The surface this binder covers on methylmalonyl-CoA epimerase, from a candidate division TA06 bacterium, is a stretch of beta strands bordered by helices and loops, where hydrophobic side chains and histidines mix with charged residues.

Target sequence: MIREMDHIGIAVENIEKAIETYTRLFGVTVDHREELSERSLEVAFLKVGDVMLELICPTSEESIVHKFLENKGEGLHHLCFKTDNVEETVQELKNQSFRLAQMPAKGAHGRIVAFLHPRDCHGVLIELAQEA

The starting minibinder has 82 residues and three helices: SDDDANDATSPAFLRRYRRVVRRIDRLVAELERDGLMDEENRDDVDLVYRLPGLPPRDPSNAVLDAVESVLDEIAERAERAR

Here is the predicted structure of the unmutated complex.
């Protein structure tokens, strides 16, 4: 069963400007930052209540996220919701005719994750995550 | 642990990652050249521009498998339309 939101990913063109905007908007500070140099990405993490805001920014024009930005502009990249059991949740959603972009598989930090196809979610990429 | 995160930086994973990104670029260029960027293909292109950009430090081969599955579907639809 889907319980609560885990994180929101937002694609941005300028990470410093985005950090300034969202830290001011929510009254928070940057939790941490990561550079994913081999994928030409930088990410800033802001904790807002129990939800993590992930600001995703390309570091070069070769980044896949740069191509996303050229195609869609800045904005929502994906939403992640927690589930007690991702396999059971996916099976229930498949019975309701939701298509999967990715079936359950092991993700970061021991989590199990799956992705719904955005065509069935009004263009929103939804991630489902079972904590370890 | 840090060891689990190293899959996203392994040479083998990064070679595959780059190969998949190049395949996306090639397929998008083909769709545009042939006038086949319809609504369904655009939705799938939007998906494949998102999945490899997910920020966890260890995008698994499962993400790349999902991307390639979508690319296979796009390619199949394009072949039928030609």

All structures and changes in binding below are computed, and none has been confirmed by measurement. Each design is built on the best one so far, the parent.

Tyr17Ile replaces a helix 1 tyrosine that rests against target Arg39. With it, the binder is predicted to grip the target far worse. Ile17 finds no lasting contact, probably because a short, branched side chain cannot reach the arginine as the ring does.

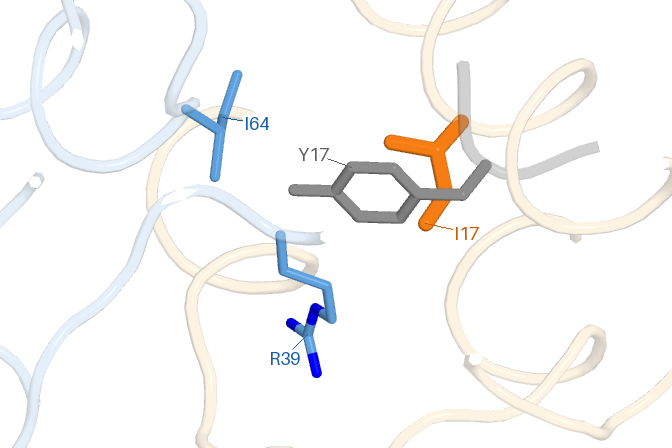
Tyr17Ile near target Arg39 and Ile64, with the old side chain gray, the new one orange and target residues blue. The close-ups each come from a single predicted structure, whose polar contacts are dashed; the description keeps to bonds found in a majority of the models.

Pro52Ala changes a helix 2 residue that touches target Ile64 and hydrogen-bonds through its backbone to target Arg39. This form is predicted to perform better than the parent and takes its place. Alanine keeps both contacts, while binder Val21 reaches target Ile64 and binder Arg57 pairs with target Asp6, though some hydrogen bonds elsewhere go. Removing proline may let the helix settle more comfortably.

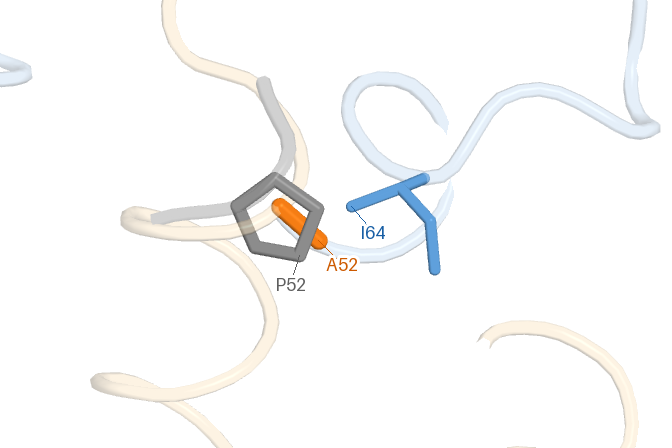
Pro52Ala beside target Ile64.

Tyr49Asn, Arg50Leu and Gly53Tyr come together in helix 2. Tyr49 covers target Ile64, Lys67 and Phe68; Arg50 lies on target Phe68, His77 and Leu125; Gly53 only brushes the surface. The modelled complex appears far less stable. Asn49 gives up most of the tyrosine's contact, Leu50 packs but loses the hydrogen bonds, and Tyr53 presses on target Ile56, Val65, His77 and His78. Lost contacts or crowding could each be responsible.

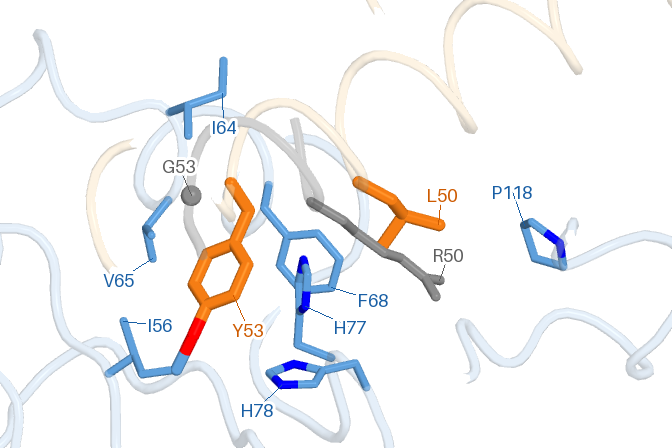
Gly53Tyr and Arg50Leu among target Ile56, Val65, Phe68 and His77.

Val45Ser alters a helix 2 residue that just grazes target Asn71. The model says this weakens the interface. Serine has no steady partner, and binder Asp44 loses its salt bridge to target Arg119. The effect may be indirect, with valine supporting the binder's fold.

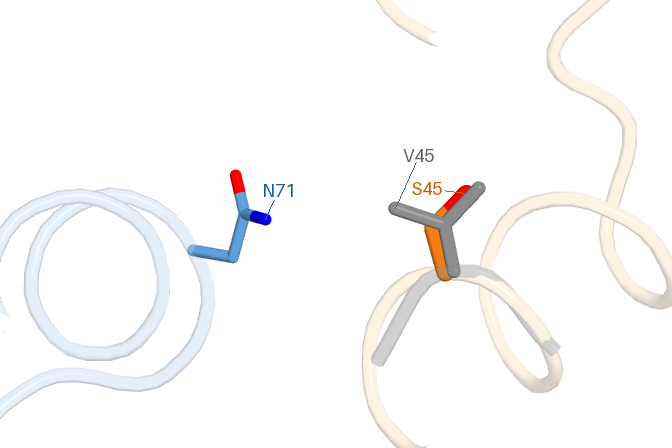
Val45Ser near target Asn71.

The next design combines Leu14Arg, Arg22Ser and Pro55Phe. In helix 1, Leu14 touches target Glu38 and Arg22 has no partner; in the loop after helix 2, Pro55 sits on target Val43, Glu54 and Ile56. The variant shows a large loss of predicted affinity. Arg14 hardly reaches Glu38, Phe55 leaves the proline's patch, and backbone hydrogen bonds to target Arg39 disappear. A distorted loop is plausible, although no substitution is isolated.

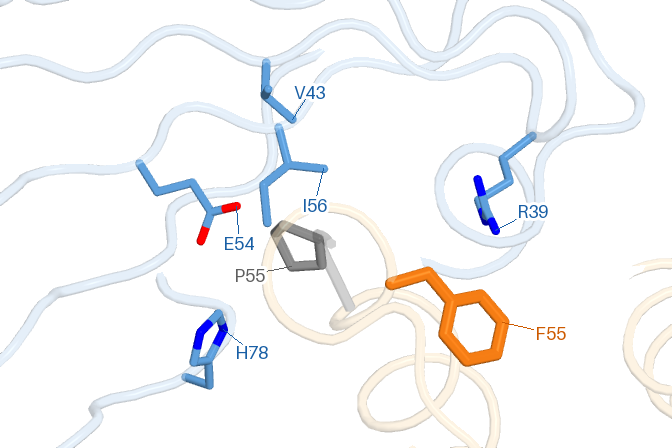
Pro55Phe with target Arg39, Val43, Glu54 and Ile56.

Arg50Tyr replaces the arginine that, besides packing, hydrogen-bonds to target His77 and Gly123. It is expected to weaken the complex. Tyrosine keeps the packing and the Gly123 bond, but its backbone no longer bonds to His77, and binder Leu51 leaves target Phe115. The rigid ring may nudge the helix out of position.

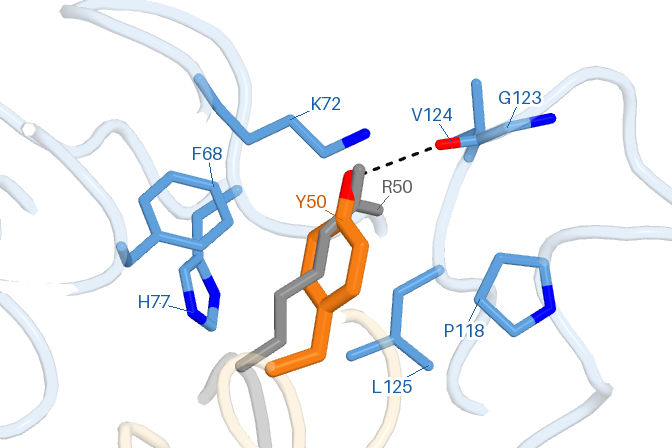
Arg50Tyr among target Phe68, His77, Gly123 and Leu125.

Asn6Trp, Leu47Phe and Val63Gln are spread across the binder. Asn6 bonds to the backbone of target Lys106, Leu47 in helix 2 nestles against target Ala101, His117 and Pro118, and Val63 in helix 3 skims target Gln102. The predicted grip is much worse, even though Trp6 meets target Ala108 and Gln63 bonds to target Arg39. Phe47 loses Ala101, so it may fit poorly, but the blame cannot be assigned.

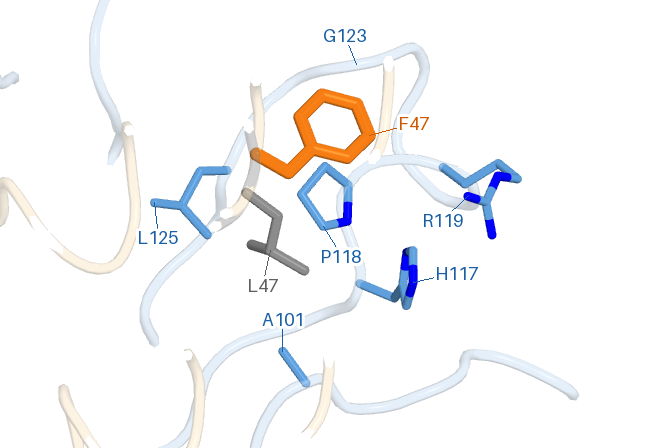
Leu47Phe beside target Ala101, His117 and Pro118.

Asp43Glu in helix 2 comes with Pro56Asn and Asp58Ser in the loop. Asp43 pairs with target Arg119, Pro56 touches target Leu36, and Asp58 pairs with target Arg111 while lying near target Glu127. This form is computed to outperform the parent, and all three substitutions carry forward. Glu43 keeps the salt bridge, Asn56 adds a backbone hydrogen bond to target Arg39, and Ser58 has no steady contact. The new bond and relief of repulsion from Glu127 may both contribute.

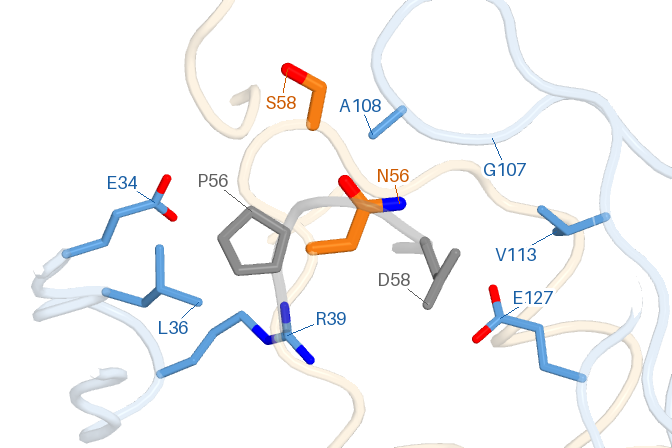
Pro56Asn and Asp58Ser near target Leu36, Arg39 and Glu127.

Asp46His, Tyr49Ser and Ala52Glu change helix 2 where it meets target Asn71 and Lys72 (Asp46), Ile64, Lys67 and Phe68 (Tyr49), and Ile64 again (Ala52). Carrying them, the modelled complex appears far less stable. No reliable binding pose emerges, so there are no new contacts to interpret. Removing a ring and adding a charge beside the same hydrophobic patch is a plausible cause.

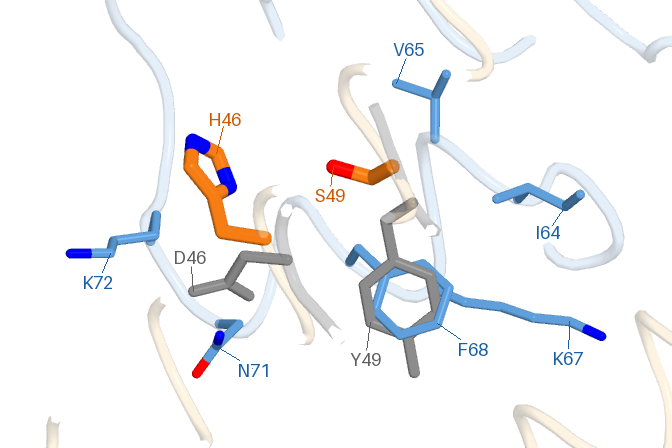
Tyr49Ser and Asp46His with target Ile64, Phe68, Asn71 and Lys72.

Tyr17Glu, Ile24Phe and Pro55Ile replace the ring on target Arg39, a light helix 1 contact with target Ile64, and the proline on the target's strands. The model says they greatly weaken the interface. Glu17 forms a salt bridge with Arg39, but neither Phe24 nor Ile55 holds a contact. The charge pair apparently cannot make up for the lost packing.

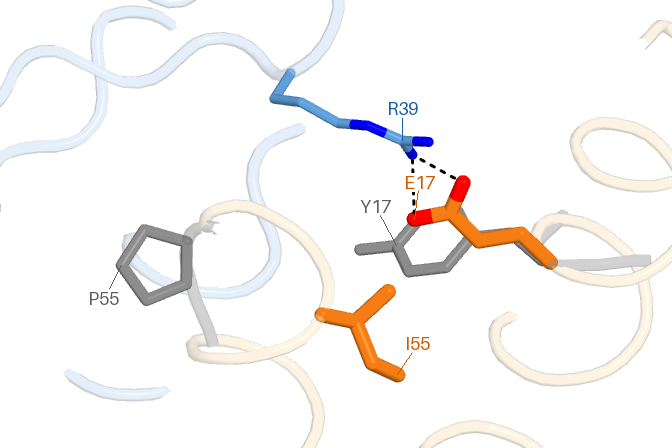
Pro55Ile and Tyr17Glu near target Arg39, with the old binder laid onto the new pose.

Glu68Leu changes a helix 3 residue with no steady target contact. Predicted affinity is about level, so the parent stays. Leucine finds no partner either, as expected away from the interface.

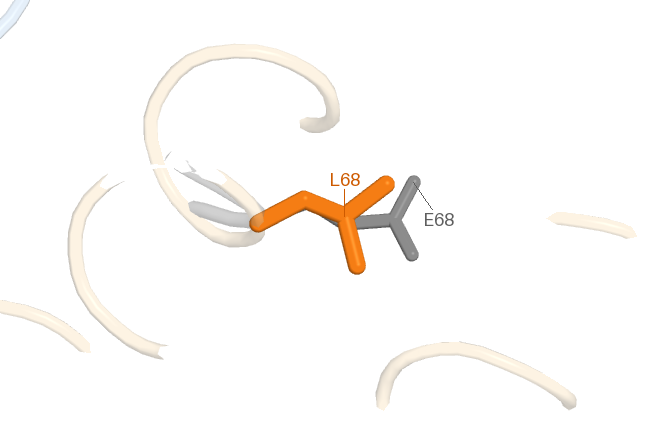
Glu68Leu, with no target residue close enough to draw.

Asp46Gln, Leu54Met and Ser60Lys follow. Asp46 meets target Asn71 and Lys72; in the loop, Leu54 lies on target His78 and Phe115, and Ser60 bonds to the backbone of target Lys106. The set is expected to leave the complex about as strong, and is not kept. Met54 extends to target His77 and Leu125, while the bonds to Asn71 and Lys106 go, so gains and losses may cancel.

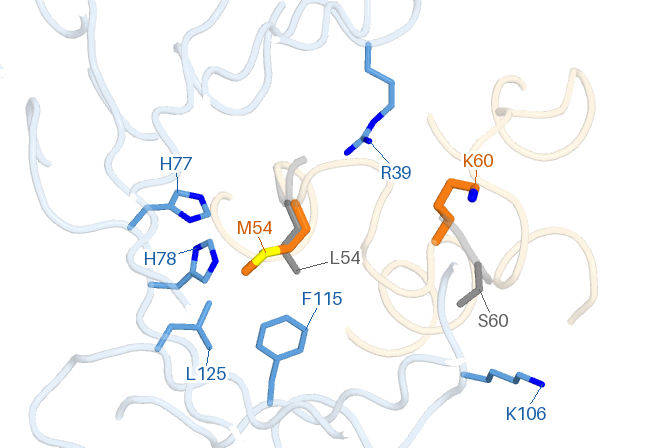
Leu54Met and Ser60Lys with target His77, His78, Lys106 and Phe115.

Pro59Met replaces a loop proline that scarcely reaches target Arg39. With it, the binder is predicted to grip better, and this becomes the parent. Met59 lies against Arg39, binder Leu14 joins it, and binder Arg18 regains a salt bridge with target Glu38. The long, flexible methionine probably suits the arginine's nonpolar stem.

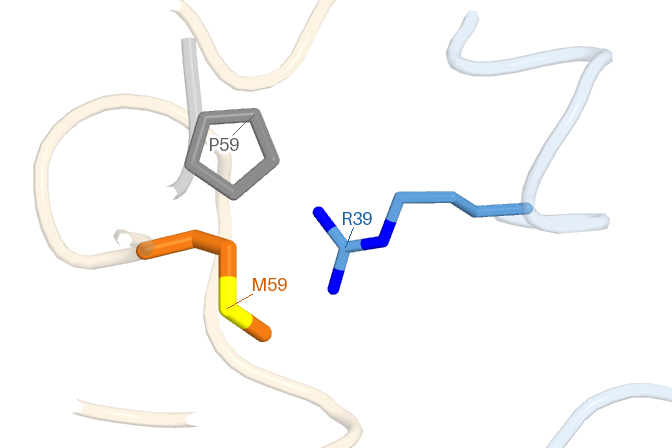
Pro59Met beside target Arg39.

Arg57Gln removes a loop charge that pairs with target Asp6 and Glu54 but sits near target Arg111. This form is predicted to perform on a par with the parent, which stays. Glutamine hydrogen-bonds to Glu54 and Arg111, seemingly an even trade for salt bridges that came with repulsion.

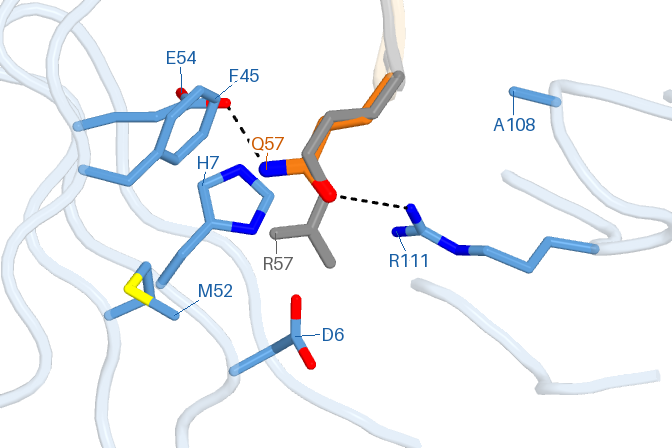
Arg57Gln among target Asp6, Glu54 and Arg111.

Gly53Thr adds a side chain where glycine lightly touches target Ile64, Val65, His77 and their neighbors. The modelled complex appears as stable as the parent, so glycine remains. Threonine contacts Ile64 and Val65 and bonds to His77, but binder Ile24 and Ala52 lose Ile64, which may offset the gain.

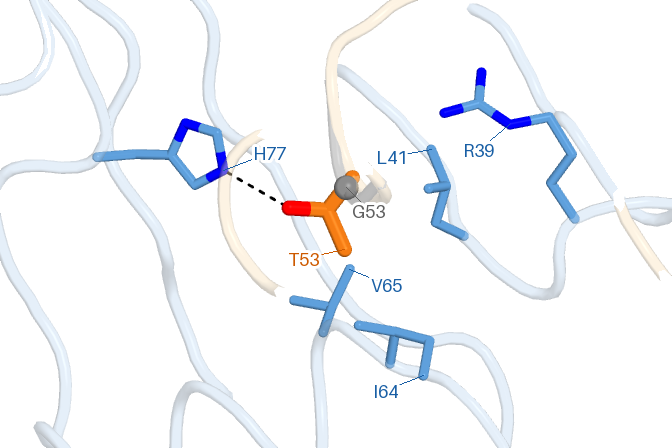
Gly53Thr near target Ile64, Val65 and His77.

Arg50Ala comes with Ala62Met and Val63Ile. Arg50 lies on target Phe68, His77 and Leu125, near the like charge of target Lys72, and both helix 3 residues touch target Gln102. The model says the interface holds about equally well, and the parent stays. Ala50 keeps Phe68 and its backbone bond to His77, Met62 reaches target Ala105, and Ile63 adds target Phe115. That backbone bond may matter more than the arginine side chain, or helix 3 may compensate.

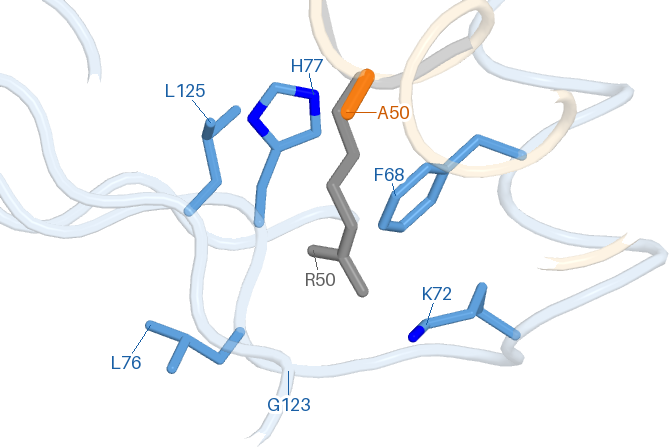
Arg50Ala with target Phe68, Lys72, His77 and Leu125.

The best design carries Asp43Glu, Pro52Ala, Pro56Asn, Asp58Ser and Pro59Met. It is predicted to bind far better than the start, with a confidently modelled interface.

Its sequence: SDDDANDATSPAFLRRYRRVVRRIDRLVAELERDGLMDEENREDVDLVYRLAGLPNRSMSNAVLDAVESVLDEIAERAERAR

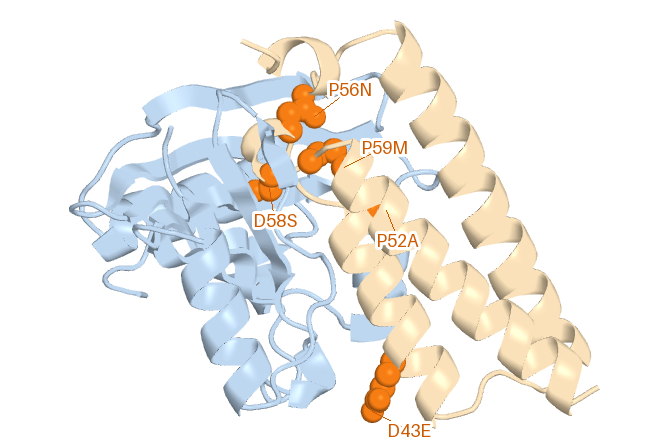
The whole final complex, with the target pale blue, the binder pale orange and side chains that differ from the start as orange spheres.

For this target, the predictions favor surrounding its Arg39 with an aromatic ring at binder position 17, methionine at 59 and backbone hydrogen bonds from 52 and 54. Alanine is preferred to proline at 52, and valine to serine at 45. Binder Leu47, Tyr49 and Pro55 cover largely hydrophobic patches and look worth keeping, though that evidence comes only from combined substitutions. The same caution applies to pairing an acid at 43, facing target Arg119, with neutral polar residues at 56 and 58.

There is room for arginine or glutamine at binder position 57, glycine or threonine at 53, and probably leucine or methionine at 54. Position 50 seems to need a residue that preserves its backbone bond to target His77. The predictions argue against tyrosine there, against trading packing residues for small polar or charged ones, and, less certainly, against bulkier side chains at 47, 53 and 55.